An arginine projected from one of the strands of a phage tail terminator-like protein from Bradyrhizobium, with a proline and several small side chains nearby. Around them lay acidic residues and further arginines, so the site offered a 76-residue minibinder both nonpolar surface and charges of either sign.

Target sequence: MPSKAVSDAFEARLQTWPNLTACPLVEINEVSPVQKPPYLEIEWPAAVEDRMSTGKPAVFRERGGARFIITVATNAAGWKAQVIAWADELRDLFRAQAFGGVETDEVSPAVIDERNREGTKFHVPFAVAYRYDVLK

Starting binder: DDLLEEFLERIREFKSPEELFRFMEDFFERYGDRFGFDDSDFAFSIAFLRSMKEREDFDTLRWFAERVLRKLRARQ

Structure prediction before any mutation:
Amino acid sequence: MPSKAVSDAFEARLQTWPNLTACPLVEINEVSPVQKPPYLEIEWPAAVEDRMSTGKPAVFRERGGARFIITVATNAAGWKAQVIAWADELRDLFRAQAFGGVETDEVSPAVIDERNREGTKFHVPFAVAYRYDVLK
Amino acid sequence: DDLLEEFLERIREFKSPEELFRFMEDFFERYGDRFGFDDSDFAFSIAFLRSMKEREDFDTLRWFAERVLRKLRARQ
């Protein structure tokens, strides 16, 4: 689980993406059968913290990854081109950036993988590695 | 380093997330000290790889495994 500061920083930066109205961020929950594509989700697959210095205050470093999932409807005209364009925009928004005390580095490719089809929905994931240092 | 190049080629050959994860887990255990992998990097890398395996996100799993090996190679 990321610290709240990290997840808040990611959401704040995401608010600068001009297509967030068309592809809104949704809360990841157990079930949401009524959510209609397109939409964006963020998962937090891993985060670890390490002490980087001695003394008090000490530097603590959080390292983690954010996983974005774009979901689109495959019955919408031009859905493949749209999801590719949105993935490129989001990957650019988060590649090698500094925001809210978070530093990001590499971003994974967003792959059109037919295994990610779910009925009339299609999921396109990509990942962002980050670090976050705090004094405590 | 010829060993890291061999491993980069091998991870492209795996056909399942489970096999690739086990390979990377074994790699960290056997070679972590040799390549100077600190405990924090190890813990994060394993946790992330395990999460991608559990999600069956093979593309992201492979990308991250390659990233680990390429970063180690860059430090040589």

The binder faced this site with its third and fourth helices and the loop between them. Each variant carried replacements in the template, the best binder found up to that point. All structures and outcomes here were computed, and none came from an assay.

## Lysine and leucine in the third helix

Against the target, the A47K/F48L variant was predicted to perform far worse than the template. Binder Phe48 had rested on target Pro45, Ala46 and Gly65, while binder Ala47 had only grazed the surface. The variant could not be placed reliably, and neither replacement could be blamed alone.

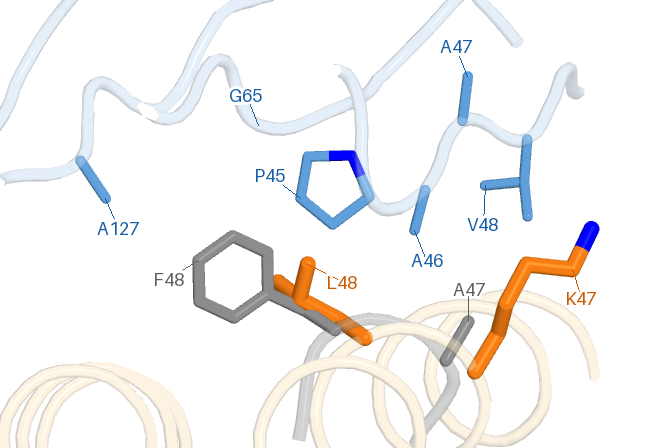
A47K and F48L near target Pro45, Ala46 and Gly65, with old side chains gray, new ones orange and target residues blue. Throughout, dashed lines are the polar contacts of just the one model drawn; a bond that most other predictions lack is treated as absent in the text.

## Glutamine at position 47

With A47Q present, the binder's hold was predicted to tighten. Where alanine had hardly reached the target, glutamine lay against target Ala46 and hydrogen-bonded to the backbone of target Ala47. Its length and amide group probably let it use a polar partner that a methyl group could not. This variant became the template.

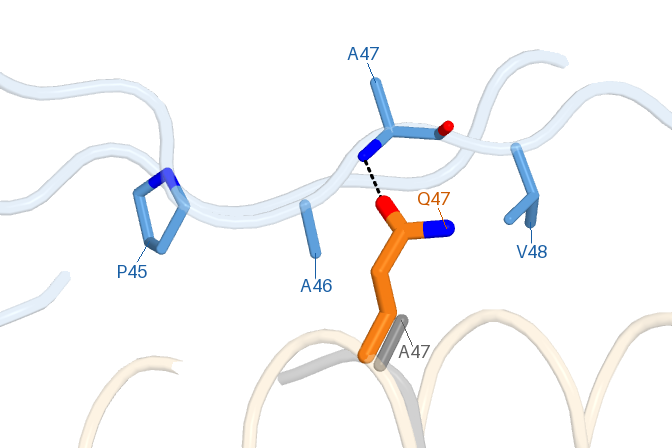
A47Q beside target Pro45, Ala46, Ala47 and Val48.

## Tyrosine and glutamine on separate helices

The computed outcome for F48Y with R67Q was a large loss. One replacement added a hydroxyl to the ring covering target Pro45, Ala46 and Gly65; the other removed the charge with which binder Arg67 had paired with target Glu106. No dependable complex emerged to show which mattered more.

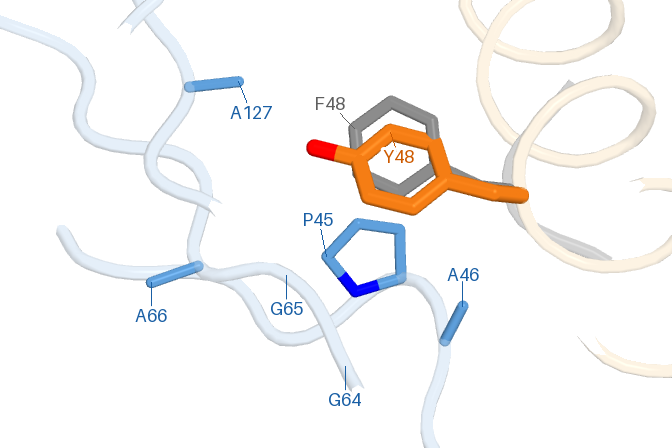
F48Y near target Pro45, Ala46 and Gly65.

## Phenylalanine at position 52

With M52F, predicted binding fell sharply. The ring kept methionine's contacts with target Pro45 and Arg67 and also reached target Ala127, but binder Phe44 lost touch with target Ala46, and binder Arg55 no longer nestled against target Glu43. A rigid ring may have disturbed a fit that flexible methionine allowed.

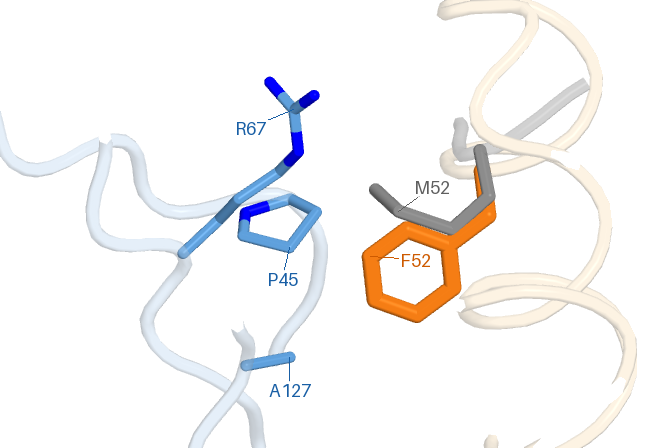
M52F among target Pro45, Arg67 and Ala127.

## Glutamate and isoleucine on separate helices

Carrying D41E and T60I, the binder was predicted to bind better than the template. Threonine had only skimmed target Ser108 and Ala127, whereas isoleucine settled against target Arg67, Pro125, Phe126 and Ala127. Binder Glu41 gave up the salt bridge that aspartate had made with target Arg63. The added nonpolar packing was the likelier source of the gain, though the replacements were not separated. Both were carried forward.

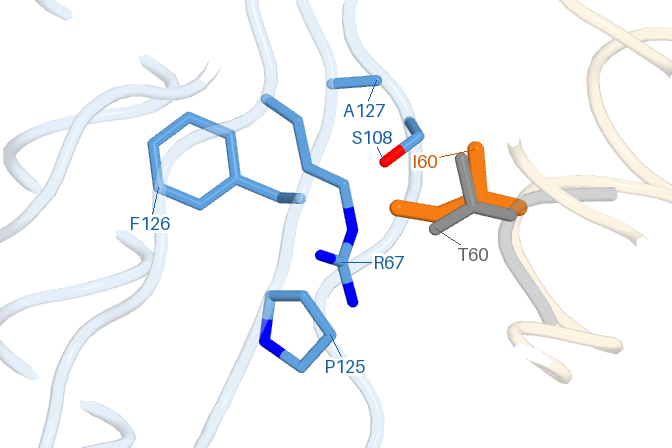
T60I beside target Arg67, Pro125, Phe126 and Ala127.

## Leucine in the helix, glutamate in the loop

The F48L/D57E variant was predicted to associate far less readily than the template. It exchanged the ring over target Pro45 for a smaller, branched group and lengthened the loop residue that had formed a salt bridge with target Arg67. Its position on the target was too uncertain to interpret.

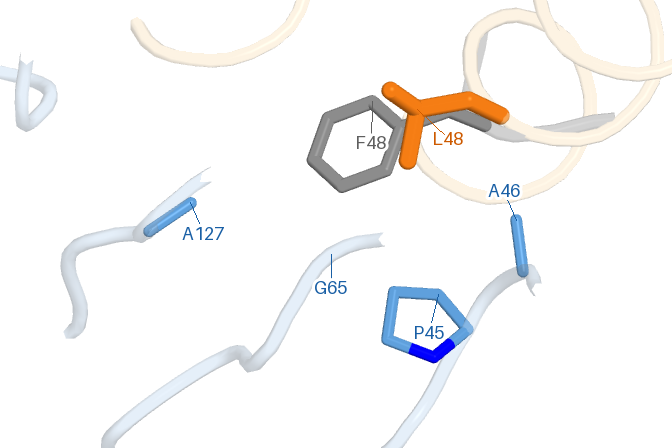
F48L near target Pro45, Ala46, Gly65 and Ala127.

## Lysine at position 67

The R67K variant performed far worse than the template in the prediction. Lysine still touched target Glu106, but the salt bridge made by binder Arg67 was gone. Positive charge alone was apparently insufficient; arginine's longer reach and broad guanidinium group probably suited this carboxylate better.

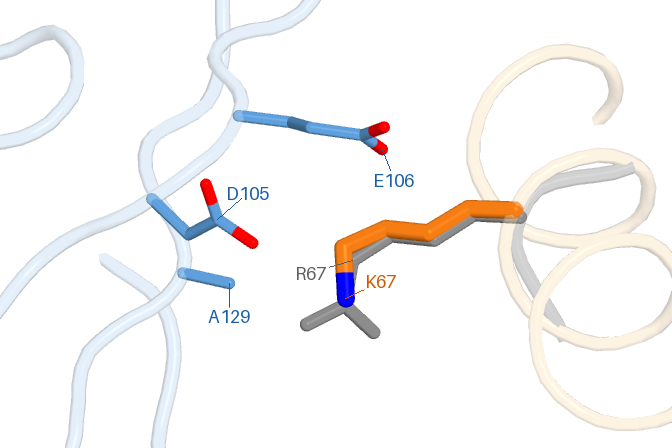
R67K near target Asp105, Glu106 and Ala129.

## Leucine and glutamine one turn apart

With F48L and M52Q present, the modelled hold loosened greatly. Binder Phe48 and Met52 had both leaned on target Pro45, and no credible arrangement was found once one was smaller and the other polar. Leucine at position 48 had again accompanied this result, which cast suspicion on it without isolating it.

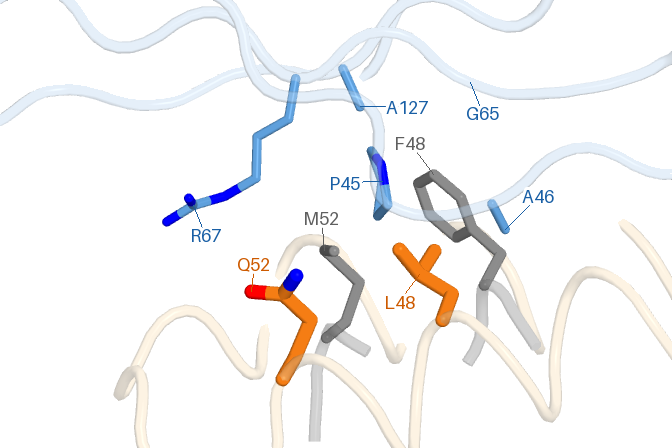
F48L and M52Q around target Pro45, Ala46, Gly65 and Arg67.

## Tyrosine with glutamate at position 59

The predicted outcome for F48Y with D59E was a loss. Tyrosine stayed on target Pro45 and Ala46 but lacked phenylalanine's contact with target Gly65, perhaps because the hydroxyl fitted poorly there. Binder Glu59 largely withdrew from target Val111, which aspartate had touched, and neighboring contacts rearranged. Either replacement could have been responsible.

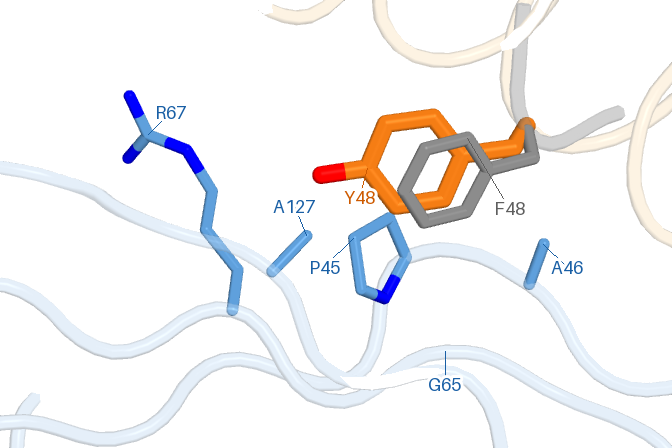
F48Y near target Pro45, Ala46, Gly65 and Arg67.

## Glutamate at position 38

With D38E, predicted binding stayed about level. Aspartate in this binder loop had only brushed target Arg63, and the longer glutamate came near the like charge of target Asp50. Any repulsion seemed to cost little at this peripheral position, and the template was retained.

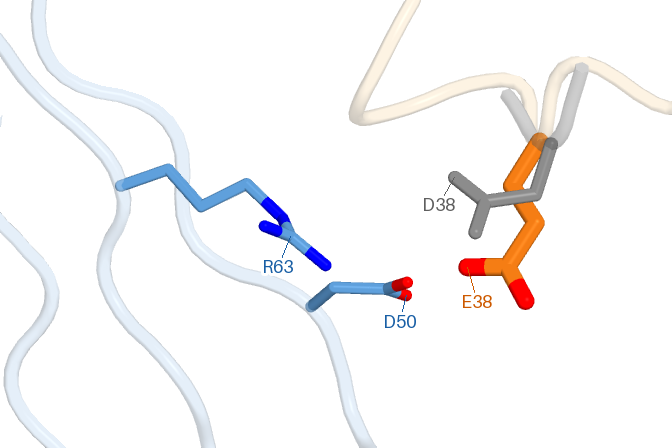
D38E near target Asp50 and Arg63.

## Leucine at position 51

Carrying S51L, the binder was expected to bind far worse than the template. Leucine still touched target Pro45 but could not reproduce serine's hydrogen bond to its backbone. Binder Gln47 also lost its backbone hydrogen bond, and binder Phe48 left target Ala46, suggesting that the added bulk had shifted the helix.

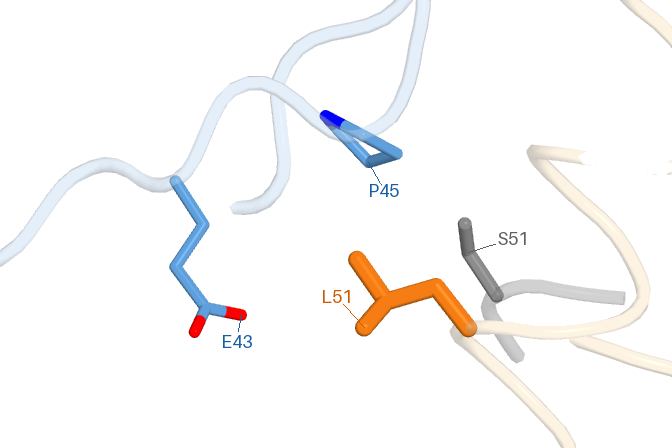
S51L beside target Glu43 and Pro45.

## Methionine at position 55

The R55M variant was predicted to associate less readily than the template. Methionine preserved the contact with target Arg67 and removed the like charge beside it, but forfeited the salt bridge to target Glu43. That pairing was apparently worth more than the relief from repulsion.

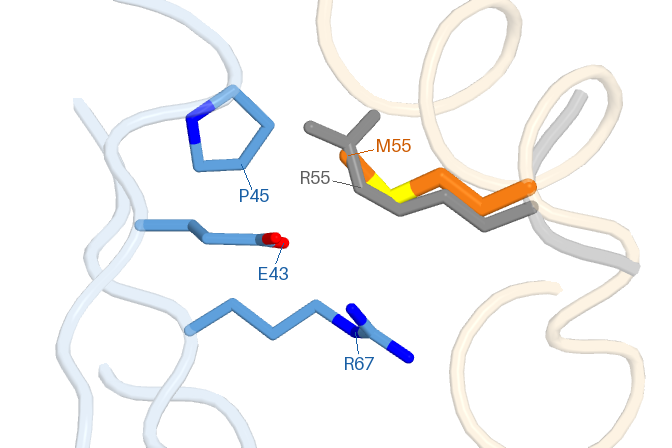
R55M near target Glu43, Pro45 and Arg67.

## Isoleucine at position 52

Against the target, the M52I variant was predicted to perform worse than the template. Isoleucine touched target Pro45 but no longer reached target Arg67, and binder Ser51 lost its backbone hydrogen bond. Together with the phenylalanine result, this suggested a need for a long, unbranched, flexible side chain.

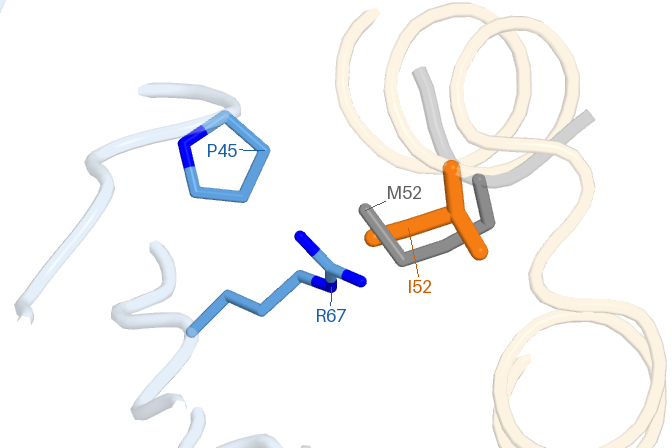
M52I beside target Pro45 and Arg67.

## Lysine at 55, methionine at 60

With R55K and I60M present, the predicted hold loosened. Lysine kept the salt bridge to target Glu43, and methionine met the same target residues as isoleucine. Elsewhere, binder Ala43 left target Val48 and binder Ser51 lost its hydrogen bond, but the contacts did not reveal which replacement was responsible.

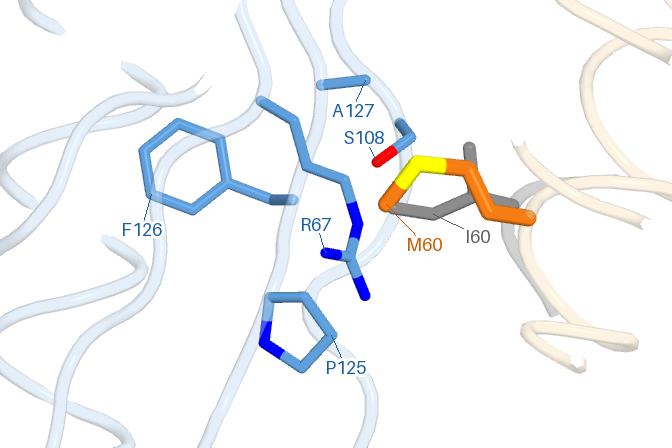
I60M near target Arg67, Pro125, Phe126 and Ala127.

## Glycine at position 40

The computed outcome for S40G was a gain. Serine had hydrogen-bonded to target Asp50, whereas glycine made only glancing contact, and binder Asp38 now formed a salt bridge with target Arg63. Removing the side chain may have let this end of the helix settle more favorably. The bridge alone was an incomplete explanation, since it had also appeared with R55M. This variant became the template.

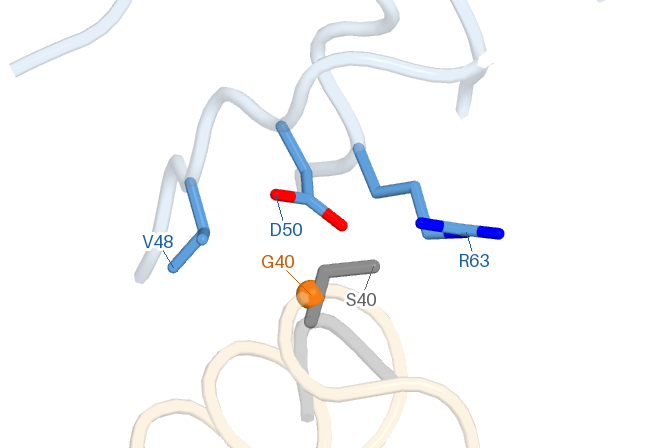
S40G near target Val48, Asp50 and Arg63.

## Alanine at 40, leucine at 44

With G40A and F44L, predicted binding went down. Alanine restored contact with target Asp50, and leucine met target Ala46, Val48, Arg63 and Gly64, as phenylalanine had. However, binder Gln47 lost its hydrogen bond and binder Ala43 left target Val48. The added methyl, the missing ring or both may have altered how the helix sat.

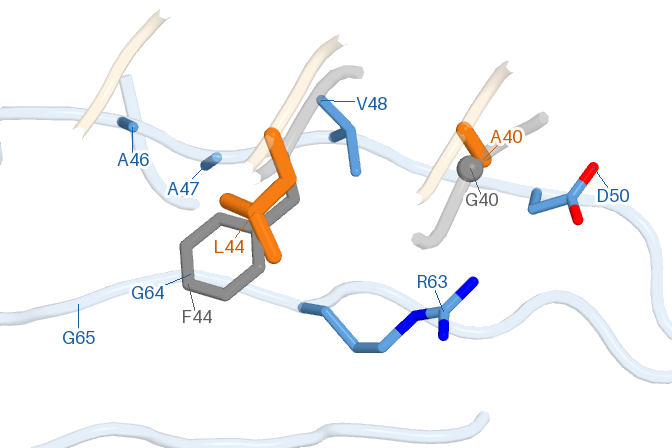
G40A and F44L near target Ala46, Val48, Asp50, Arg63 and Gly64.

## Methionine alone at position 60

Carrying I60M alone, the binder was predicted to bind worse than the template. Methionine again met target Arg67, Pro125, Phe126 and Ala127, while binder Asp57 lost its close packing against target Arg67. Isoleucine's compact, branched shape probably filled this patch better, a difference the shared partners did not show.

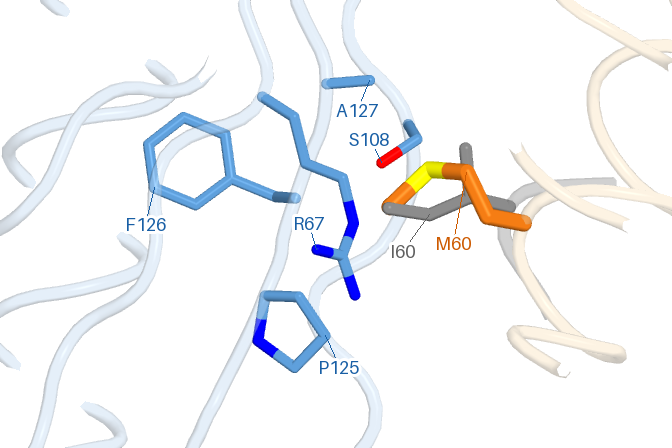
I60M beside target Arg67, Ser108, Pro125, Phe126 and Ala127.

## Glutamine at position 39

The D39Q variant was predicted to associate about as readily as the template. Neither side chain made lasting contact with the target, which probably explained why removing the charge mattered so little. The replacement was not kept.

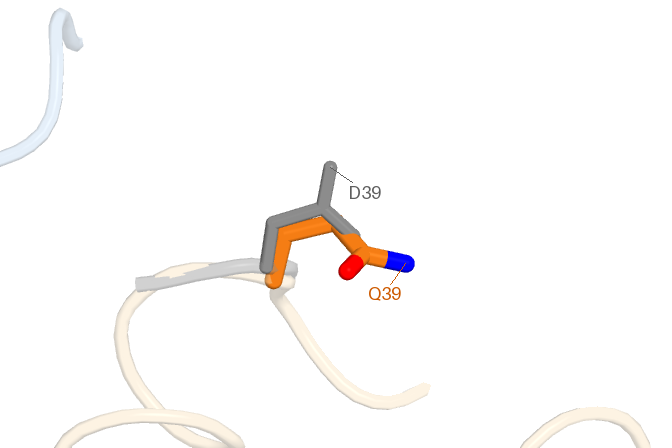
D39Q, with no target residue close enough to be drawn.

## Lysine at 44, valine at 55

The F44K/R55V variant was predicted to perform far worse than the template. It put a positive charge where a ring had lain against target Val48 and Arg63, and removed the binder's salt bridge to target Glu43. Both were plausible liabilities, but the complex was too poorly defined to separate them.

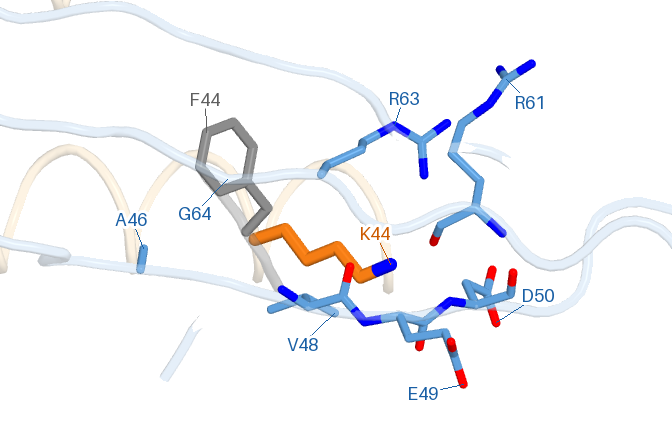
F44K, laid onto the template's pose, near target Ala46, Val48, Arg63 and Gly64.

## The resulting design

The best design combined S40G, D41E, A47Q and T60I. It was predicted to bind far better than the starting binder, with a confidently modelled interface.

Final binder: DDLLEEFLERIREFKSPEELFRFMEDFFERYGDRFGFDDGEFAFSIQFLRSMKEREDFDILRWFAERVLRKLRARQ

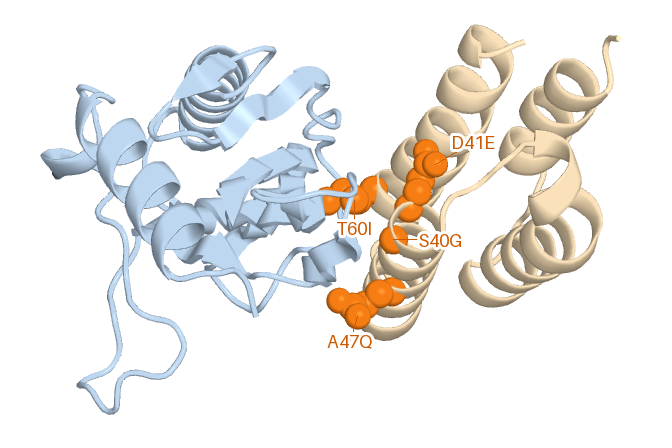
The final complex, with the target pale blue, the binder pale orange and side chains differing from the start as orange spheres.

The predictions favored a close, largely nonpolar fit over the target's proline and small residues. Binder Phe44 and Phe48 covered this surface, and every variant that replaced either fared worse, although always alongside another replacement. Flexible Met52 spanned target Pro45 and Arg67, while branched Ile60 suited the patch around target Pro125 and Ala127. Binder Trp63 lay along target Glu106 to Pro109 but was never varied.

The favored polar groups were binder Gln47, reaching the target backbone, a small Ser51 beside target Pro45, and arginines at 55 and 67 facing target Glu43 and Glu106. Binder Asp38, Asp57, Arg70 and Lys71 supplied further salt bridges, to target Arg63, Arg67, Glu106 and Asp105 respectively. Glycine was preferred at binder position 40, while 38 and 39 tolerated the modest changes tried.

The predictions argued against bulk at binder position 51, a ring or branch at 52, an uncharged residue at 55, methionine at 60 and lysine at 67. On this surface, preserving a side chain's general chemical class was often not enough, and its shape and reach appeared to matter as well.